Shaping a minibinder against a DUF4242 domain-containing protein

The binder covers a stretch of beta strands and neighbouring helical segments on the target, a DUF4242 domain-containing protein from Actinophytocola sp. Every structure and binding outcome here is computed, and none is measured.

Target sequence: MREAARYVSVGQVIRSYLVECYWPGVTTAAYAETVDRVAATALPADGGVRFLGSLLVPVDEVVFYRFSGQSRTDVERACTAAELPFQRVLEYVTTAPTPHPA

Starting binder, 79 residues: EEEEEEEEERRRRRRRRLRRHLAPYLPILEELRAAAANGDEDDDVYYYVVDQNGDVVLLFRRGDLDDVIEIFRALIRED

Predicted starting complex, target first:
């Protein structure tokens, strides 16, 4: 399958955060309720934190949340304010290597 | 050797198990993204990815599929 070309600005750095939450006893209903609450909650805009998406892995009883933000501390603060318990926050950075719009 | 060291080792083993469990699903998620690009399904519907026994392995909103793929890439790349 062929995909259309994508356009991304040169040198743009996108900071993403993966929040890992082990949740013993998690159910699909509890997970969906939590995701709906986080998606509807206004996270602190002064920190620039945005909720991007999440994943439940039921067998391993773990939930992952993705955020964008300025720092790990800002994401941790947003998670605490949203009452999301977490065990680990991983920062990673994506740089766009394609400078030419087609 | 203390309680903290033992707990950190347990966390490392748990993460390795998790990576091994999830890694085979990344190609399936990429195929799903290609198929979903041609569809009109609402972003708020949930996708259930199941194993051969019918047990749910992954649960996420359709609108989160790109982020789920990035979650997988981050987990695999960590080691």
């Amino acid at each position: 399958m062929r995909e259309a070309a994508r356009y991304v600005s040169v040198g743009q750095v996108i900071r993403s955060y993966l929040v890992e939450c082990y949740w013993p006893g998690v159910t699909t209903a509890a997970y969906a309720e939590t995701v709906d609450r986080v998606a509807a909650t206004a996270l602190p805009a002064d920190g620039g934190v945005r909720f991007l998406g999440s994943l439940l892995v039921p067998v391993d009883e773990v939930v992952f949340y993705r955020f964008s933000g300025q720092s790990r501390t800002d994401v941790e603060r947003a998670c605490t304010a949203a009452e999301l318990p977490f065990q680990r926050v991983l920062e990673y950075v994506t740089t766009a290597p394609t400078p030419h719009p087609a | 050797e203390e309680e903290e060291e033992e707990e950190e080792e347990r966390r490392r083993r748990r993460r390795r198990r998790l990576r091994r469990h999830l890694a085979p699903y990344l190609p399936i998620l990429e195929e799903l993204r290609a198929a979903a690009a041609n569809g009109d399904e609402d972003d708020d519907v949930y996708y259930y990815v199941v194993d051969q026994n019918g047990d749910v392995v992954l649960l996420f909103r359709r609108g989160d599929l790109d982020d789920v793929i990035e979650i997988f890439r981050a987990l695999i790349r960590e080691d």

Each trial makes substitutions in the best design so far, initially the starting binder, and is compared with it. Only improvements are carried forward.

Can p.Phe60Leu, p.Arg61Leu and p.Arg77Phe be regarded as beneficial? No, they are predicted to be highly detrimental, leaving no reliable placement on the target. Binder Phe60 starts against target Leu55, while both arginines only graze the target. Leucine may cover Leu55 less well, although losing charged side chains could also matter.

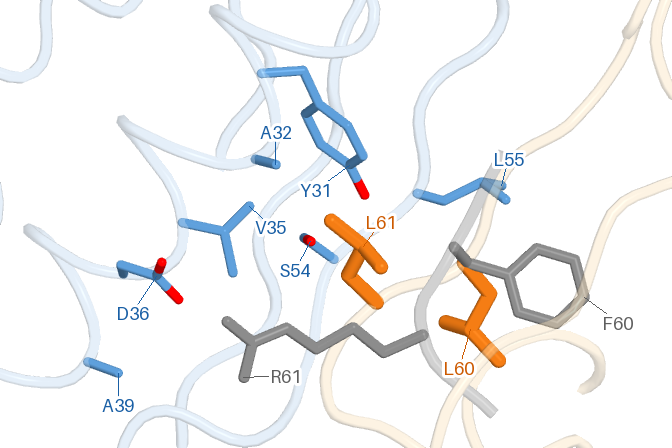
p.Arg61Leu and p.Phe60Leu near target Val35, Asp36 and Leu55, with old side chains gray, new ones orange and target residues blue. Each close-up shows one of several predicted models, with close polar atoms joined by dashes; the discussion ignores those that don't recur across predictions.

Do p.Val56Ile and p.Val57Ile make the binder stick better? No, predicted binding stays roughly where it was. Binder position 56 still rests on target Pro58, and position 57 still only brushes the target. The slightly longer branched side chains seem to find nothing more to grip.

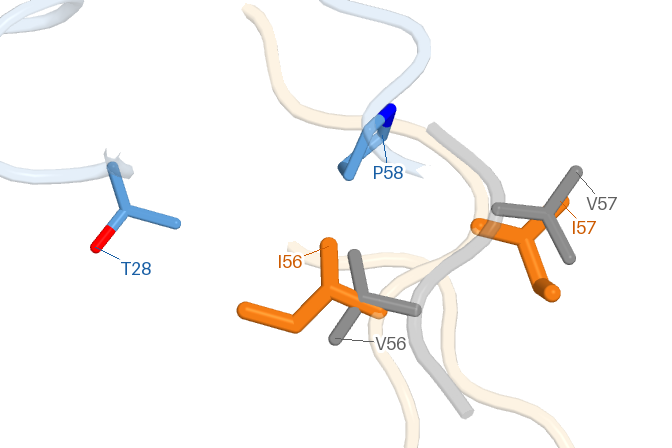
p.Val56Ile and p.Val57Ile with target Thr28 and Pro58.

Would you expect p.Arg14Tyr, p.Val57Leu and p.Ile71Glu to destabilise the complex? Yes, severe destabilisation is predicted, with no dependable bound arrangement. In the binder's second helix, Ile71 nestles among target Leu18, Leu55, Phe64 and Arg66, a largely greasy site that probably suits glutamate poorly. Replacing binder Arg14 also removes a side chain that touches target Tyr22 and hydrogen-bonds to the target's Asp60 backbone.

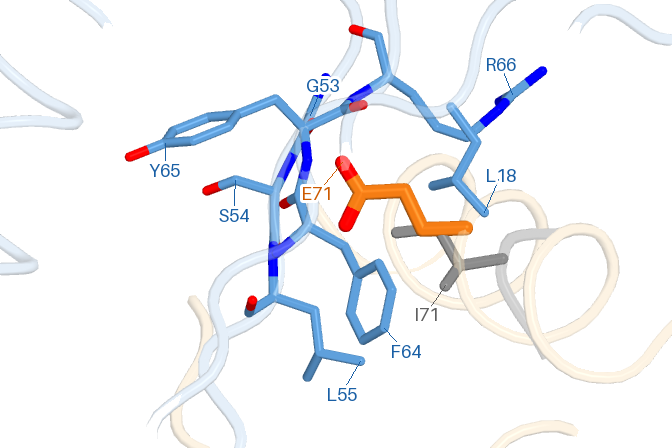
p.Ile71Glu overlaid on the earlier pose, with target Leu18, Leu55, Phe64 and Arg66.

Do p.Tyr46Phe and p.Ile71Arg reduce binding? Yes, predicted binding drops sharply and the binder's placement becomes uncertain. Binder Tyr46 barely reaches the target at this stage, so suspicion falls on position 71, where arginine would bury a positive charge beside target Arg66.

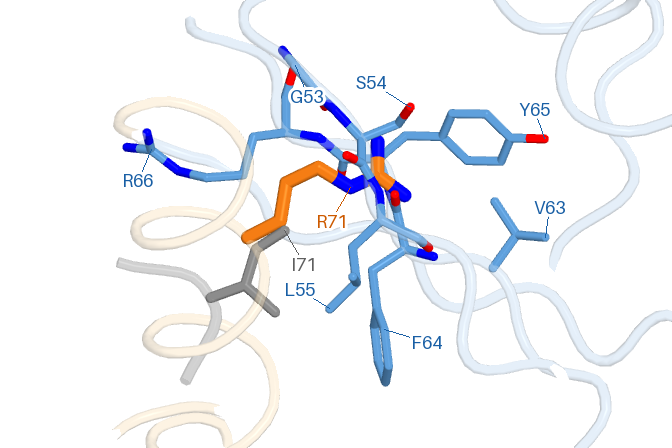
p.Ile71Arg overlaid on the earlier pose, with target Leu55, Phe64 and Arg66.

Are p.Ala34Leu, p.Leu59Glu and p.Val68Thr beneficial for engaging the target? No, they are strongly detrimental in the prediction, which yields no trustworthy complex. Binder Leu59, in the second strand, pairs its backbone with target Leu56 and lays its side chain against target Thr28 and Tyr31. Binder Val68 touches target Leu55, while binder Ala34 has no steady contact. Making two hydrophobic contacts polar plausibly explains the loss.

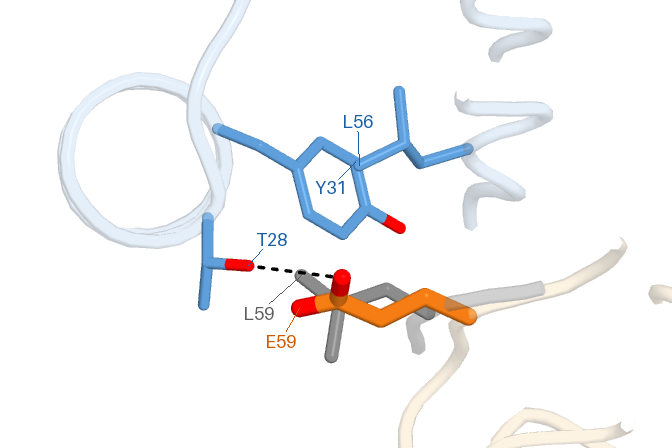
p.Leu59Glu with target Thr28, Tyr31 and Leu56.

Would p.Asp64Asn and p.Leu75Met tighten binding? No, predicted binding is much worse. In a binder loop, Asn64 stays against target Gly53 but lacks the aspartate's hydrogen bond to the target's Ser54 backbone. Binder Met75 only grazes target Phe64, whereas leucine sits against both Phe64 and target Leu18. Either loss could contribute.

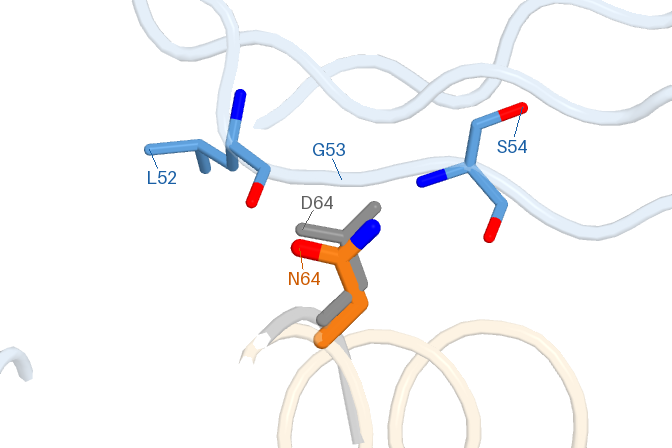
p.Asp64Asn with target Leu52, Gly53 and Ser54.

Are p.Arg61Phe and p.Val68Phe likely to destabilise the complex? Yes, the model predicts major destabilisation and cannot settle on a binding mode. Binder Val68 already meets target Leu55, so a bulky ring may not fit. Position 61 also trades a charge for a ring near target Asp36.

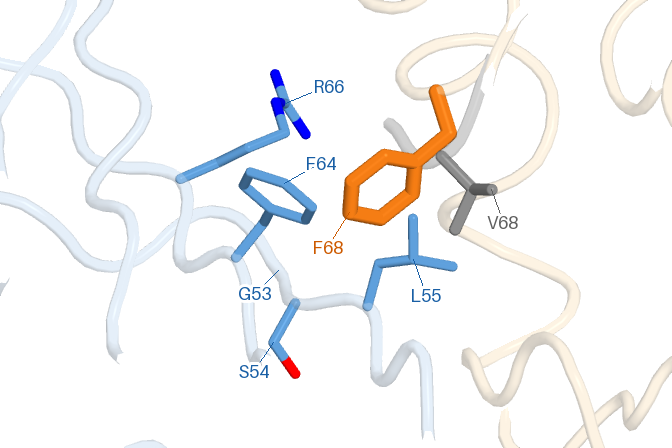
p.Val68Phe with target Leu55, Phe64 and Arg66.

Do p.Leu59Met and p.Asp79Asn reduce binding? No, they increase predicted binding, and both are kept. Binder Met59 preserves leucine's packing and strand pairing and adds a hydrogen bond involving backbone with target Tyr31. Binder Tyr46 now hydrogen-bonds to target Asp36 and the target's Ala32 backbone. Flexible methionine may let this region settle closer, though binder position 79, without steady contact before or after, could act indirectly.

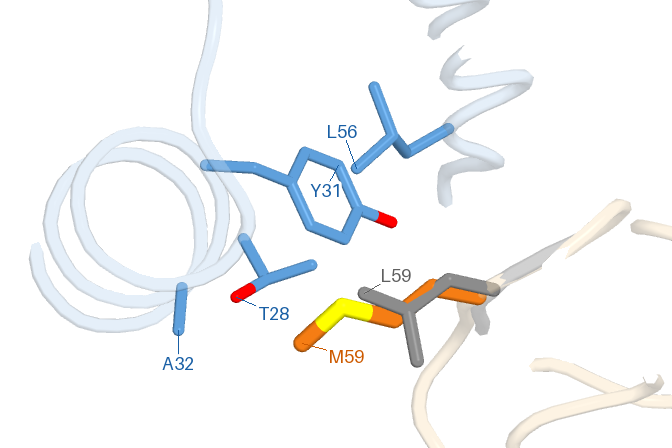
p.Leu59Met with target Thr28, Tyr31, Ala32 and Leu56.

Can p.Val57Tyr, p.Val68Thr and p.Leu75Phe be considered beneficial? No, the predicted effect is very detrimental, and no convincing complex forms. Rings replace the binder's lightly touching Val57 and its Leu75, which lies against target Leu18 and Phe64. Crowding is possible, as is a poor match between threonine's hydroxyl and target Leu55.

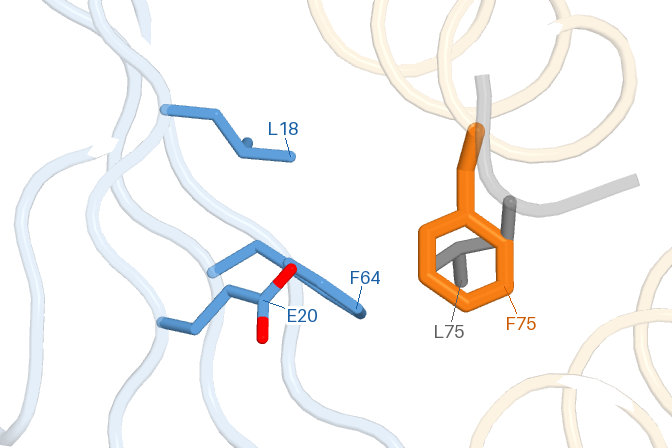
p.Leu75Phe with target Leu18, Glu20 and Phe64.

Does the binder stick better with p.Asp64Ser, p.Asp67Leu and p.Val68Gln? No, predicted binding is far worse, with the docking left unresolved. Binder Asp64 hydrogen-bonds to the target's Ser54 backbone, and binder Asp67 forms a salt bridge with target Arg66. Leucine cannot serve that polar role, and glutamine puts an amide against target Leu55, so the chemistry seems mismatched in several places.

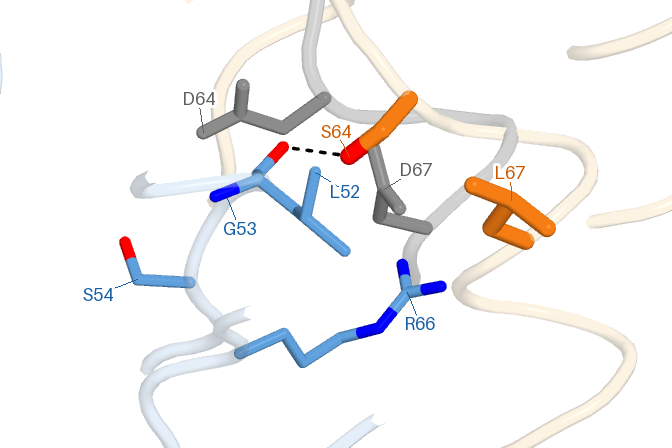
p.Asp67Leu and p.Asp64Ser with target Leu52, Gly53, Ser54 and Arg66.

Would you expect p.His21Asn, p.Asp64Asn and p.Glu70Ala to destabilise the complex? Yes, it is predicted to be greatly destabilised. In the first helix, binder position 21 loses its hydrogen bond to target Asp60, and binder Ala70 barely reaches target Arg66, which glutamate lies against. This time binder Asn64 bonds to the backbone of target Leu52 and Ser54, so asparagine can keep such bonds. New salt bridges, from binder Arg17 to target Asp60 and binder Arg61 to target Asp36, apparently fail to compensate.

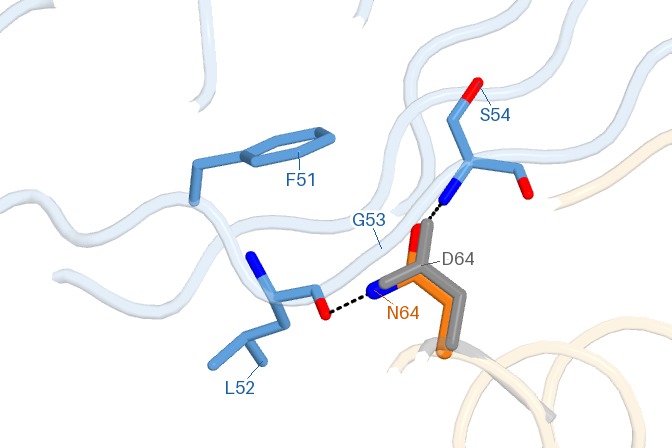
p.Asp64Asn with target Phe51, Leu52, Gly53 and Ser54.

Do p.Met59Ser, p.Phe60Val and p.Ile71Arg weaken binding? Yes, predicted binding falls steeply, without a credible bound structure. Smaller side chains probably leave target Tyr31 and Leu55 less covered, while arginine again brings charge into the hydrophobic site around target Phe64.

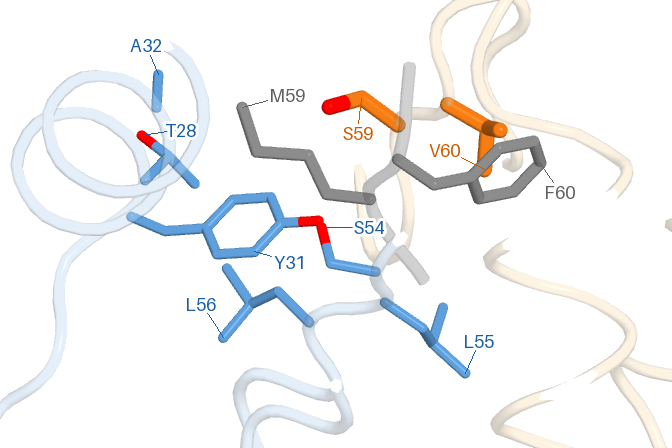
p.Met59Ser and p.Phe60Val overlaid on the earlier pose, with target Thr28, Tyr31, Leu55 and Leu56.

Are p.Leu18Phe, p.Val56Ile and p.Leu58Asn beneficial? No, they are predicted to be seriously detrimental, and the binder has no clear seat. Since p.Val56Ile is tolerated in an earlier pair, the others are likelier causes. Phenylalanine may crowd the spot where binder Leu18 meets target Asp60 and Phe64, and asparagine replaces a greasy partner of target Leu55.

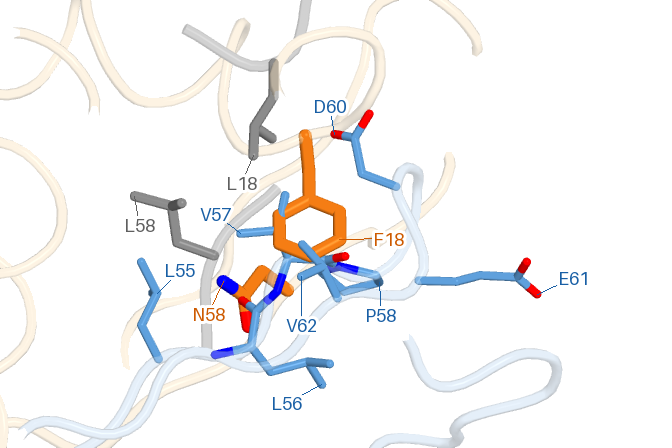
p.Leu18Phe and p.Leu58Asn overlaid on the earlier pose, with target Leu55, Asp60 and Val62.

Will p.Tyr46His, p.Phe60Tyr and p.Arg61Glu improve the binder's grip? No, predicted binding worsens greatly, and the arrangement is in doubt. Histidine may not reproduce binder Tyr46's contacts with target Tyr31, Ala32 and Asp36, and position 60 gains a hydroxyl near target Leu55. Binder Arg61 now rests on target Val35, and glutamate there could repel target Asp36.

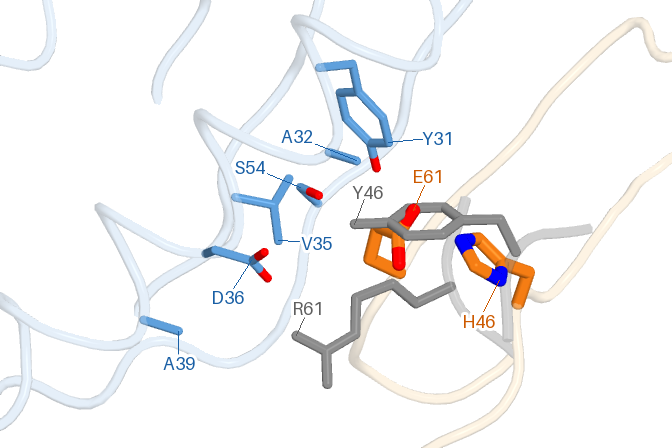
p.Arg61Glu and p.Tyr46His with target Tyr31, Ala32, Val35 and Asp36.

Should p.Val56Phe and p.Ile71Leu be expected to destabilise the complex? Yes, heavy destabilisation is predicted, with no secure binding geometry. Both remain hydrophobic, which points to shape. A ring may be too large against target Pro58, or leucine's different branching may fit poorly between target Leu55 and Phe64.

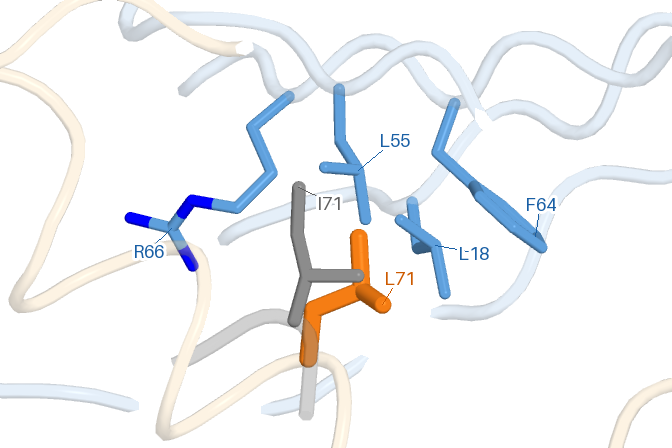
p.Ile71Leu with target Leu18, Leu55, Phe64 and Arg66.

Do p.Tyr46Asp and p.Met59Tyr reduce binding? No, predicted binding holds. Binder Tyr59 keeps methionine's packing and strand pairing, though not the hydrogen bond to target Tyr31. Binder position 46 loses all steady contact, and binder Arg61 leaves target Val35. Either those contacts matter little or the new tyrosine offsets their loss.

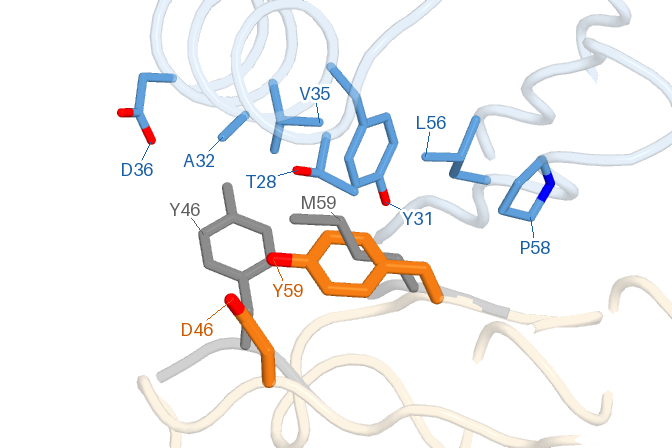
p.Met59Tyr and p.Tyr46Asp with target Thr28, Tyr31, Asp36 and Leu56.

Can p.Leu18Ile, p.Met59Tyr and p.Asp67Ser be regarded as beneficial? Yes, they are predicted to be beneficial, and all are carried forward. Binder Ser67 exchanges the salt bridge for hydrogen bonds to target Arg66 and the target's Leu52 backbone. Its small size may let the helix approach, since binder Ile71 now also touches target Ser54. Binder Tyr59 retains the packing against target Thr28, Tyr31 and Leu56. However, binder Ile18 has steady contact with target Asp60 but no longer Phe64, and binder Tyr46 loses its hydrogen bonds, so the contacts only partly explain the gain.

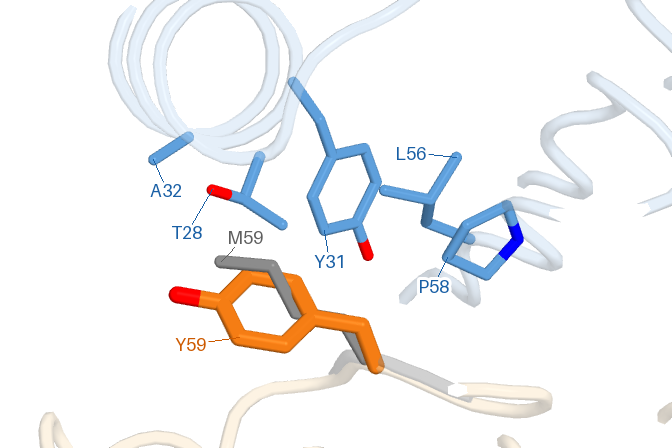
p.Met59Tyr with target Thr28, Tyr31 and Leu56.

Do p.Leu29Val, p.Asp55Arg and p.Ala74Val make the binder stick better? Yes, predicted binding improves, and these are kept too. Binder Val74 touches target Leu18 as well as Tyr92, where alanine reaches only Tyr92, plausibly extending the hydrophobic patch, although binder Glu78 loses contact with target Leu90. Binder position 29 still has no steady contact and position 55 still skims target Val59, but neither can be excluded as a contributor.

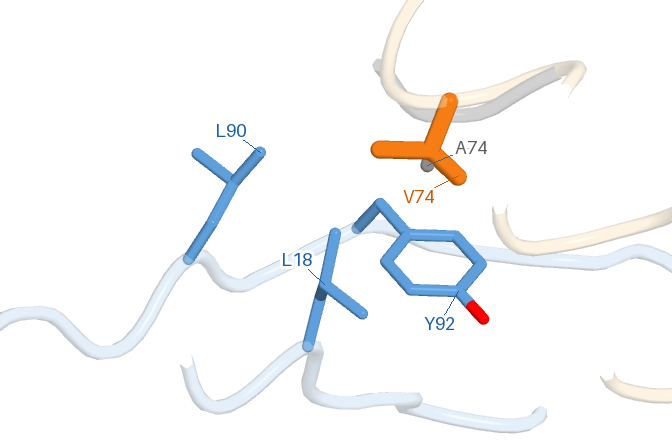
p.Ala74Val with target Leu18, Leu90 and Tyr92.

Would you expect p.Glu31Ala, p.Glu41Ala and p.Leu65Ile to destabilise the complex? No, predicted stability stays about the same. None of these binder positions has steady target contact before or after, which probably explains the indifference.

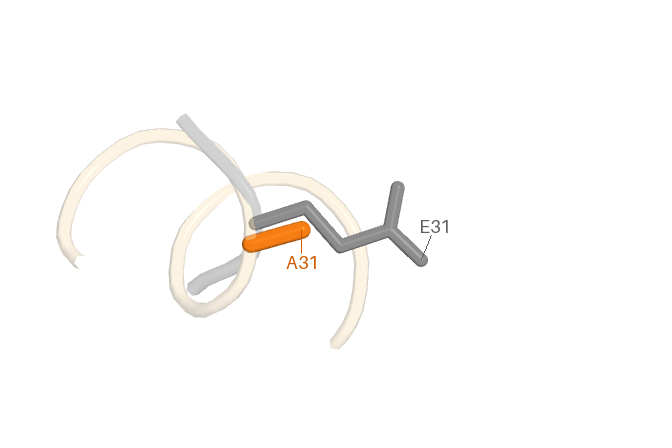
p.Glu31Ala, with no target residue close enough to draw.

The best design overall carries p.Leu18Ile, p.Leu29Val, p.Asp55Arg, p.Leu59Tyr, p.Asp67Ser, p.Ala74Val and p.Asp79Asn. It is predicted to bind far better than the starting binder, with a confidently modelled interface.

Final sequence: EEEEEEEEERRRRRRRRIRRHLAPYLPIVEELRAAAANGDEDDDVYYYVVDQNGRVVLYFRRGDLDSVIEIFRVLIREN

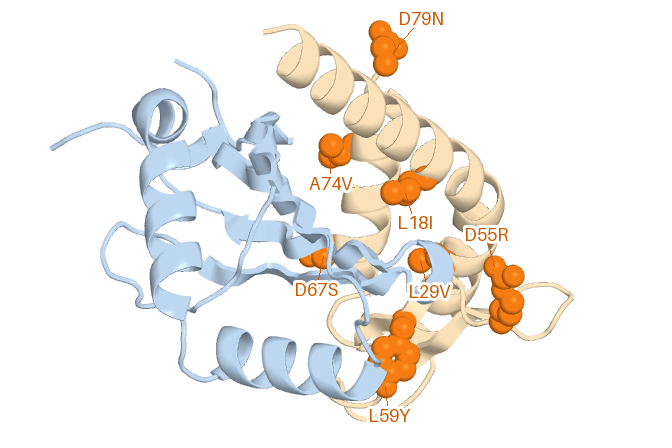
The final complex, target pale blue and binder pale orange, with side chains that differ from the start as orange spheres.

The predictions favor hydrophobic cover of target Leu55 by binder Leu58, Phe60, Val68 and Ile71, continued over target Leu18, Phe64 and Tyr92 by binder Ile71, Val74 and Leu75. Binder position 59 should pair its backbone with target Leu56 and offer a sizeable, mostly nonpolar side chain, such as methionine or tyrosine, to target Thr28 and Tyr31.

Around this core, they favor short polar side chains, binder Asp64 and Ser67, against the backbone of target residues 52 to 54, with binder Ser67 and Glu70 meeting target Arg66. Binder Arg14, Arg17 and His21 engage target Asp60, and binder Glu78 pairs with target Arg88.

Because substitutions come in groups, individual blame remains an inference, but the predictions argue against charged or polar replacements in the core, bulky rings at binder positions 18, 56, 68 and 75, and even modest changes of shape at binder Ile71.